# A nanobody against a Methyloversatilis response regulator

The starting design is a 120-residue nanobody modelled against a DNA-binding response regulator from Methyloversatilis, or possibly one domain of it.

Target sequence: MEKGAHRTRRPLLLVIEPDFMVRRTIALVARDLDIADVHETSGSDAAASLLATASYDGVLVCIDDRGYALIEQLRSGRTLCSARTPLAVTMSSCGVEDVQRLRDLGIDHVLLRPFKVKAVLQALQMLSRARVDNAV

Starting design: EVQLAESGGGLVEPGGSLRLSCAASGRIFSLLFMGWGRQAPGKQRELVATITSDGSTSYVDSVKGRFTISRDNAKNTVYLQMNSLKPEDTAVYYCNAVFLTVGNRLIDSWGQGTQVTVSS

Modelled complex:
């Protein structure tokens, strides 16, 4: 009599990663560990199409594949996602100009290549916690 | 936590030289670069010299050939040697360090600044 069956709604994340093996590994690990539901795509153009039709609790953006333009779209409120949607980025290098752009776009979670799968998982967990209601 | 402390500023005549020092304390886990920025009255702060963790340097055009950034790992200190100073170099100079935390957070840390005044 105490409680019915309840199901915690899992976060929905978008993972944008051009490397097929890395992208598939990230998505499978996220699902196997029950961290989040993951939509995956290989590039920012395909991601823009998904963002026009779905809202995500967090996005992992690849800067190397036109990621800055996508983040600007997200931050400007021109998608179904909140302009404050949690974001993390992957990138091959991060120089002086990148630091300024990331600051202006409100991004402070950065994974430099080559990155370990564990570091990506930690980023996914952070993206998921920003949305997840805390009963604790 | 990284703390940055600048010294070496002062008043100098045009054509003179100054050497700025920045002592870094605390733990820098994954350094991307260090540098010196400056802010003149009424202007935005601009980076003028950078040095990467592997020692590569870069300068803005207005200071190339006059300023030299260097690092002394034994003293955990970064320097800016400023030669052939011009009145246009008058500014507050800030030490900068950019690094990633263990949790992959980008930190852009700045010191308190030291005044450099070049007056005729």
């Amino acid at each position: 009599m105490e409680k019915g069956a309840h199901r915690t709604r899992r976060p929905l994340l978008l993972v944008i990663e051009p490397d097929f093996m890395v992208r598939r590994t990230i998505a499978l690990v996220a699902r196997d560990l029950d961290i989040a539901d993951v939509h995956e795509t290989s590039g920012s153009d395909a991601a823009a199409s998904l963002l026009a039709t779905a809202s995500y609790d967090g996005v992992l953006v690849c800067i190397d594949d036109r990621g800055y333009a996508l983040i600007e779209q997200l931050r400007s409120g021109r998608t179904l996602c909140s302009a404050r949607t949690p974001l993390a980025v992957t990138m091959s290098s991060c120089g002086v100009e990148d630091v300024q752009r990331l600051r202006d776009l409100g991004i402070d979670h950065v994974l430099l290549r080559p990155f370990k799968v564990k570091a990506v998982l930690q980023a996914l967990q952070m993206l998921s916690r920003a949305r997840v209601d805390n009963a604790v | 936590e990284v703390q940055l402390a600048e010294s070496g500023g002062g008043l100098v005549e045009p054509g003179g030289s100054l050497r700025l020092s920045c002592a870094a304390s605390g733990r820098i886990f994954s350094l991307l670069f260090m540098g010196w920025g400056r802010q003149a009255p009424g202007k935005q702060r601009e980076l003028v010299a950078t040095i990467t963790s592997d020692g590569s340097t870069s300068y803005v055009d207005s200071v190339k050939g006059r300023f030299t950034i260097s690092r002394d790992n034994a003293k955990n200190t970064v320097y800016l040697q400023m030669n052939s100073l011009k009145p246009e170099d008058t500014a507050v100079y800030y030490c900068n360090a950019v690094f990633l935390t263990v949790g992959n957070r980008l930190i852009d840390s700045w010191g308190q600044g030291t005044q450099v005044t070049v007056s005729s």

Numbering is sequential along each chain and follows no antibody scheme. All structures and binding effects here are computed estimates that experiments would have to confirm.

The binder meets a helix and a strand of the target. In CDR1, L32 touches target C94 and F33 covers target G95, V96 and V99. Framework L47 and CDR2 T50 also meet target V96.

In CDR3, V98 touches target V99, L100 touches target L112, and L106 nestles among target V99, L102, D108 and V110. Binder N104 and L106 make backbone hydrogen bonds with target V110 and D108, respectively. Salt bridges join binder R105 to target D108, and binder D108 to target R103.

Each trial makes its substitutions in the working design, the best one so far, and is compared with it.

## CDR1 and its neighbours on the helix

Trial 1 makes F33L+G103L+R105S. F33 covers target G95, V96 and V99, G103 grazes target H109, and R105 leans on H109 while pairing with target D108. With these in place, the binder is predicted to fall far short of the working design. It has no reliable placement on the target. Losing the ring, losing the charge or crowding the loop could each be responsible.

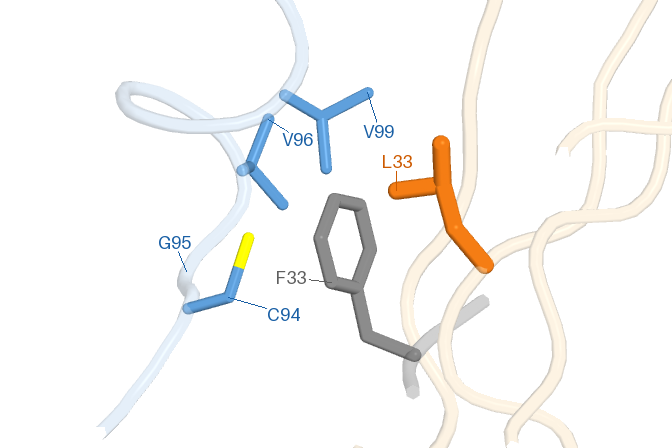
F33L near target C94, G95, V96 and V99, with the old side chain gray, the new one orange and target residues blue. These views use one predicted model apiece and draw its polar contacts as dashes; only those that persist from model to model count as bonds in the text.

Trial 2, F33Q+N104K+L106V, changes the same ring and both residues whose backbones bond to target V110 and D108. The set is expected to lower affinity sharply, and the binding position becomes uncertain. Polar glutamine and shorter valine may both cover target V99 poorly, though their effects cannot be separated from lysine's.

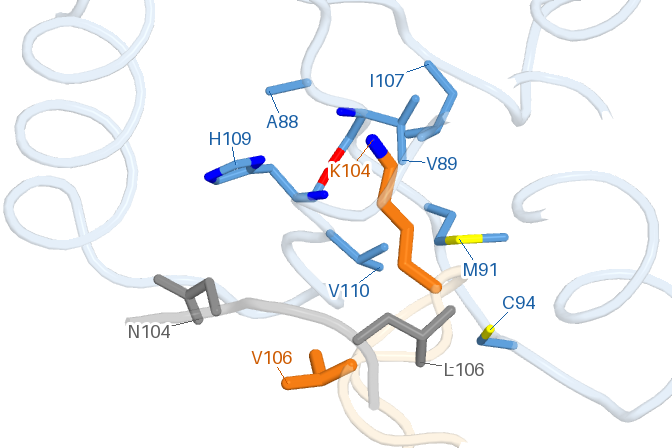
N104K and L106V laid onto the earlier design's pose, near target I107, H109 and V110.

Trial 3 is L32Y alone, replacing the leucine against target C94. The predicted binding verdict: much worse. No dependable pose emerges. Tyrosine adds both a rigid ring and a hydroxyl, and either might be unwelcome here.

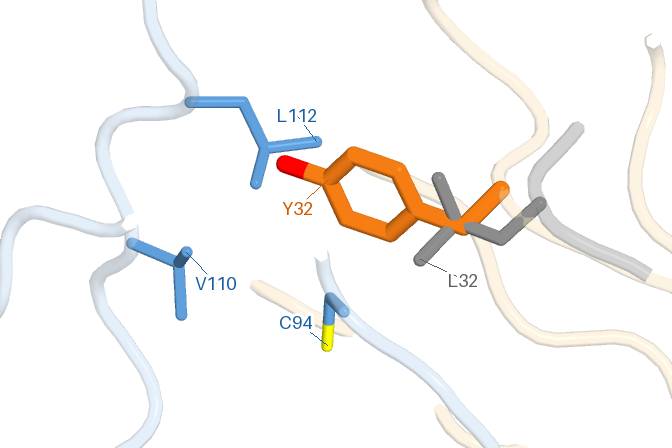
L32Y with target C94, V110 and L112.

Trial 4, L32F, puts a ring without a hydroxyl at that same contact with target C94. The modelled complex binds far less tightly than the working design, again without a settled pose. Since both aromatics fare badly, the ring's size or shape is the likelier problem.

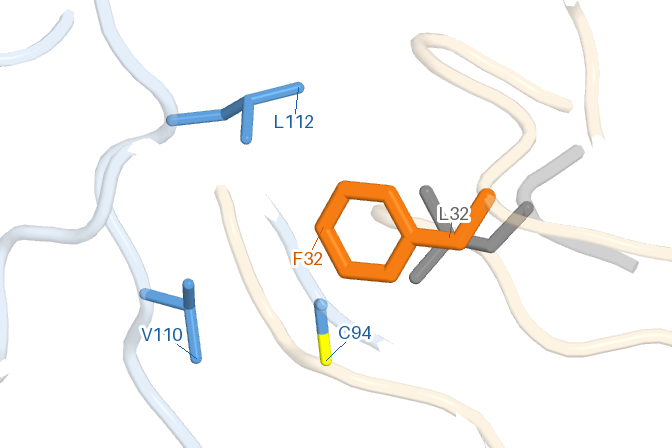
L32F beside target C94, V110 and L112.

Trial 5 combines F33G+T50A+L100Y. F33 and T50 share target V96, while L100 rests against target L112. With these changes, the binder is predicted to underperform the working design by a wide margin. Its placement is unresolved. Stripping side chains from around V96 may leave a gap, and tyrosine may crowd the strand.

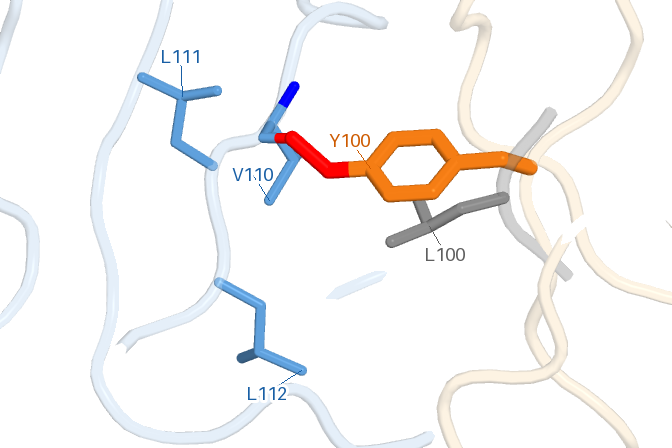
L100Y with target V110, L111 and L112.

Trial 6, F33Y, adds a hydroxyl to the ring over target G95, V96 and V99. It is expected to raise affinity, and the variant becomes the working design. Y33 touches the same residues, so the contacts do not explain the gain. Plausibly the ring preserves the nonpolar packing while the hydroxyl suits a partly exposed edge.

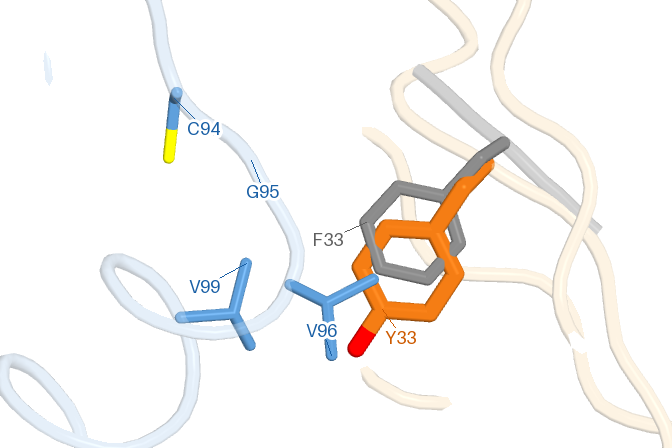
F33Y with target C94, G95, V96 and V99.

## CDR3 between helix and strand

Trial 7 makes L106Q, at the leucine lodged among target V99, L102, D108 and V110. In the prediction, binding is greatly worsened, and no trustworthy pose is found. Glutamine can offer the same backbone hydrogen bond, which points to the side chain: burying an amide among nonpolar groups probably costs more in lost hydration than it repays.

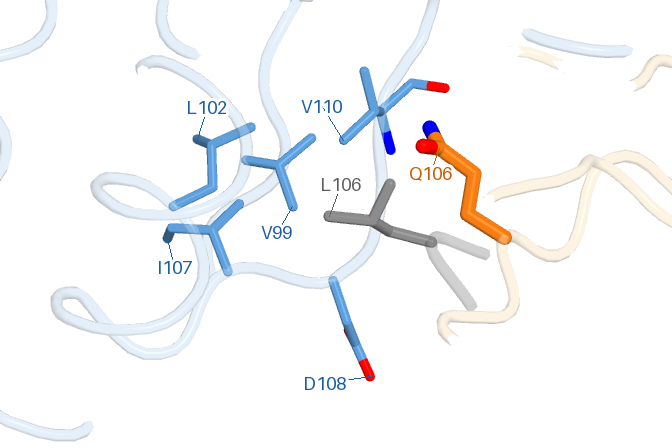
L106Q laid onto the earlier design's pose, among target V99, L102, I107, D108 and V110.

Trial 8, D108F, replaces the binder aspartate that lies against target R103 and forms a salt bridge with it. The complex is predicted to be much weaker than the working design's, and its geometry is uncertain. A ring can stack against arginine, but here that apparently cannot replace a compact, negatively charged partner.

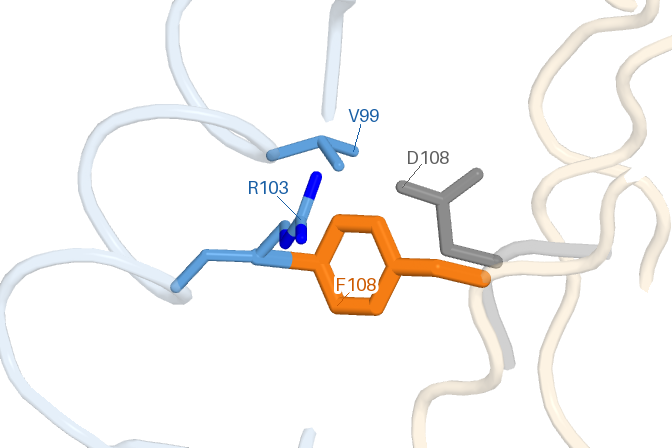
Binder D108F with target V99 and R103.

Trial 9 makes L32I+V102L+N104G. L32 touches target C94, V102 brushes target Q122, and N104 hydrogen-bonds to Q122 as well as to the target V110 backbone. With these in place, the binder is predicted to outperform the working design, and all three are carried forward.

I32 now reaches target G95 and V99 in addition to C94, binder L102 skims target K118 and A119, and G104 keeps the backbone bond. The Q122 hydrogen bond goes, as do binder R105's salt bridge to target D108 and binder L106's contact with target L102. Isoleucine's broader packing may outweigh these losses, but no single substitution can be credited.

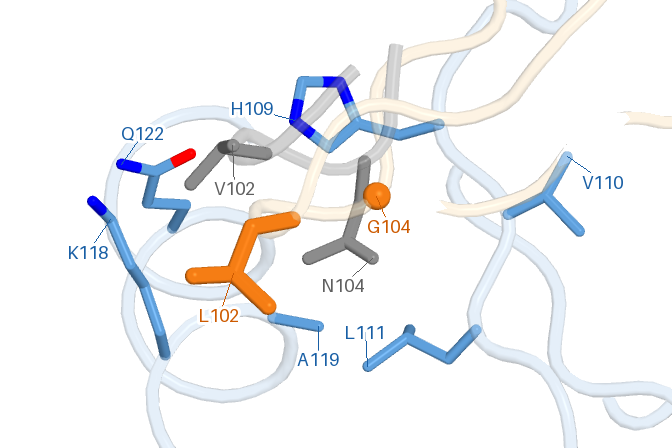
N104G and V102L with target H109, V110, L111, K118, A119 and Q122.

Trial 10 is F29L+G103H+L106E. F29 has no persistent target contact, G103 lightly meets target H109, K118, A119 and Q122, and L106 sits against target V99 and D108. Together they are expected to reduce affinity greatly, and the binder has no well-defined position. Glutamate is the natural suspect, since it would bring negative charge into a nonpolar site beside target D108, though the other changes may contribute.

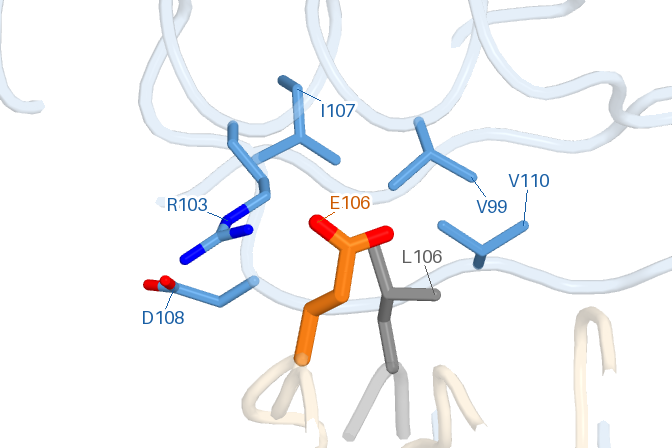
L106E with target V99, R103, I107, D108 and V110.

Trial 11 pairs V98L+L102T. V98 touches target V99, and binder L102 only skims target K118 and A119. The computed verdict on binding: far worse, with no reliable pose. A longer side chain at 98 may crowd V99, although threonine could also disturb the loop.

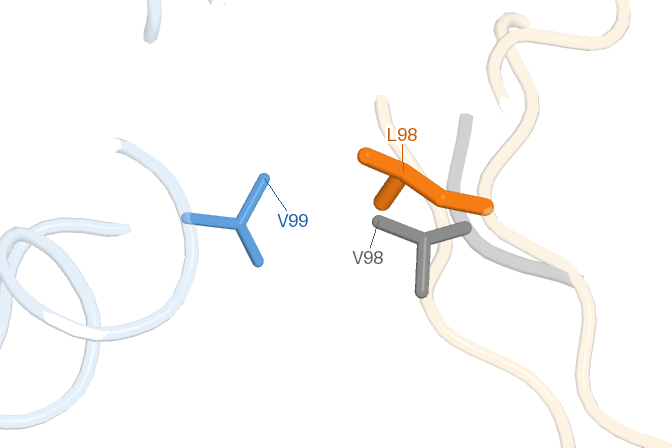
V98L laid onto the earlier design's pose, beside target V99.

Trial 12, F29T+V98A, changes a residue with no lasting target contact and shrinks the valine against target V99. The modelled complex binds more tightly than the working design, and this variant takes its place. T29 makes no lasting contact either, A98 still touches V99, and binder L106 regains target L102. Less bulk at 98 may let the helix settle closer, consistent with trial 11, but an indirect effect of T29 remains possible.

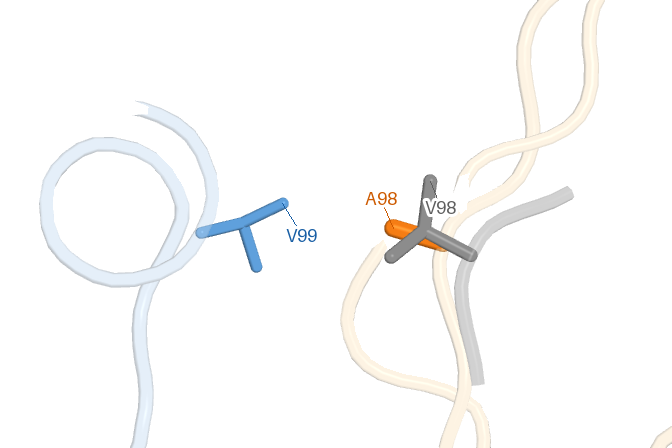
V98A beside target V99.

## The strand edge and the patch around target V96 and V99

Trial 13, G104H, adds a side chain where the binder's backbone bonds to target V110. With it in place, the binder is predicted to roughly match the working design, which keeps G104. Histidine preserves the bond and adds contacts with target L111 and A119. Extra contact evidently need not help, and this position may contribute mainly through its backbone.

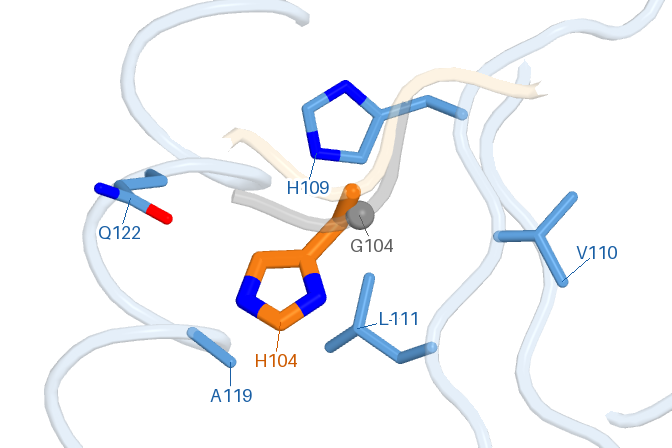
G104H with target H109, V110, L111, A119 and Q122.

Trial 14 makes I32L+Y33S+D108E. I32 touches target C94, G95 and V99, Y33 covers target V96 and V99, and binder D108 pairs with target R103. The combination is expected to cut affinity steeply, and it yields no dependable placement. Leucine was tolerated at 32 in the starting design, so suspicion falls more on the missing ring or on the longer acid misaligning the salt bridge.

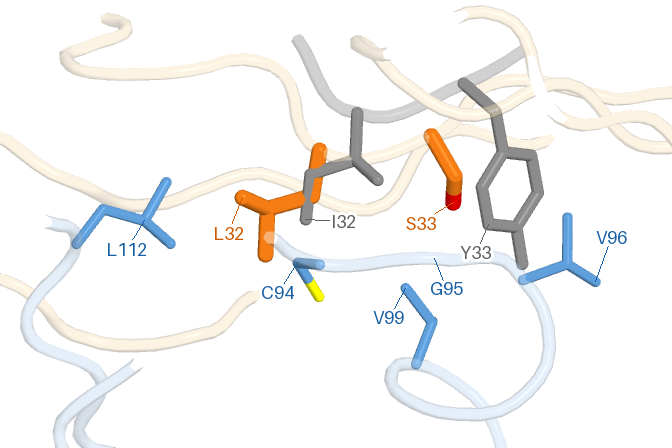
I32L and Y33S with target C94, G95, V96, V99 and L112.

Trial 15, T50D+G104Y, alters the threonine against target V96 and the glycine bonded to target V110. The predicted verdict: binding is much worsened. D50 still touches V96, and Y104 keeps the backbone bond while meeting target H109, A119 and Q122. However, I32 loses target G95 and V99, and the salt bridge to target R103 disappears. A charge beside nonpolar V96 may be costly, or tyrosine may shift the binder. Histidine's tolerance at 104 tentatively points toward the aspartate.

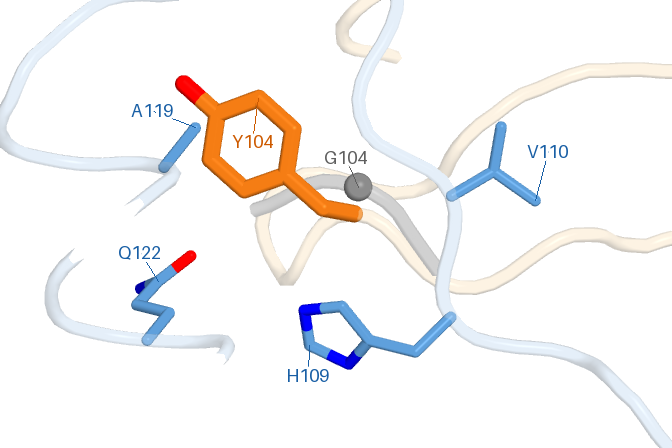
G104Y with target H109, V110, A119 and Q122.

Trial 16, Y33M, swaps the ring over target V96 and V99 for a flexible nonpolar chain. The complex is predicted to bind far less tightly than the working design. M33 keeps V96 but loses V99. Hydrophobicity alone seems insufficient here, and a broad, flat ring is probably needed to span both valines.

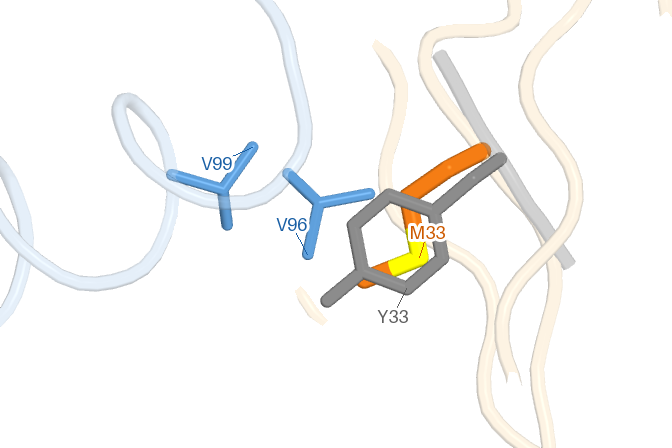
Y33M with target V96 and V99.

Trial 17 makes I32Q+L106V. I32 lies against target C94, G95 and V99, and L106 among target V99, L102, D108 and V110. With both substitutions, the binder is predicted to fall well behind the working design, and its pose is unresolved. Glutamine brings polarity to a largely nonpolar patch, and valine may be too short to fill leucine's space. Either could account for the loss.

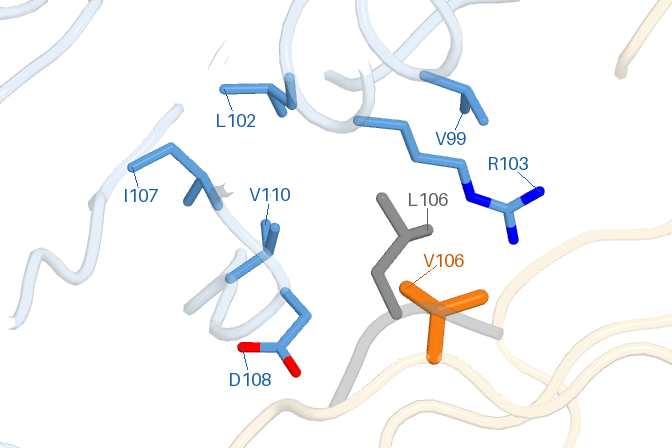
L106V with target V99, L102, R103, I107, D108 and V110.

## The interface as a whole

The best design overall is the one from trial 12, carrying F29T+L32I+F33Y+V98A+V102L+N104G. It is predicted to bind far better than the starting design, and its interface is modelled with confidence.

Final design: EVQLAESGGGLVEPGGSLRLSCAASGRITSLIYMGWGRQAPGKQRELVATITSDGSTSYVDSVKGRFTISRDNAKNTVYLQMNSLKPEDTAVYYCNAAFLTLGGRLIDSWGQGTQVTVSS

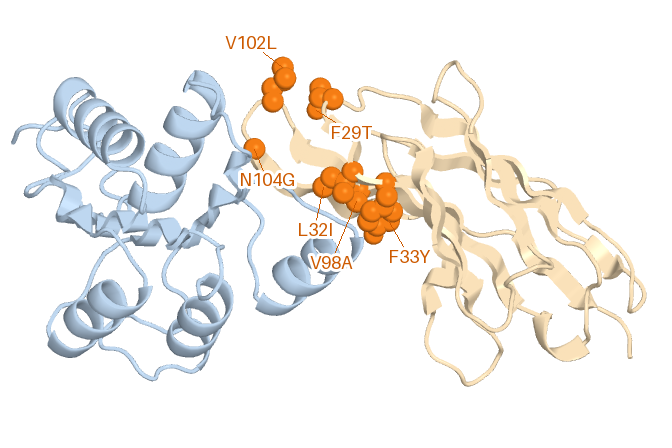
The whole final complex, target pale blue and binder pale orange, with side chains that differ from the start shown as orange spheres.

The predictions favor closely fitted nonpolar packing around target V96 and V99. Binder position 33 does best with an aromatic ring, tyrosine ahead of phenylalanine, while 32 suits a branched aliphatic residue such as isoleucine. Leucine at 106 fills the space between helix and strand. Alanine at 98 accompanies a predicted gain, though it was never tried alone, and T50 and L100 supply further contacts at target V96 and L112.

On the polar side, the predictions favor keeping aspartate at binder 108 opposite target R103, along with the backbone hydrogen bonds from binder 104 and 106. Glycine or histidine serves at 104, and binder R105's salt bridge appears dispensable.

They argue against rings at binder 32 or 108, methionine at 33 and glutamine at 106. Evidence from combined substitutions also cautions, less firmly, against other non-aromatic residues at 33, extra bulk at 98, a shorter side chain at 106 and acids at 50 or 106.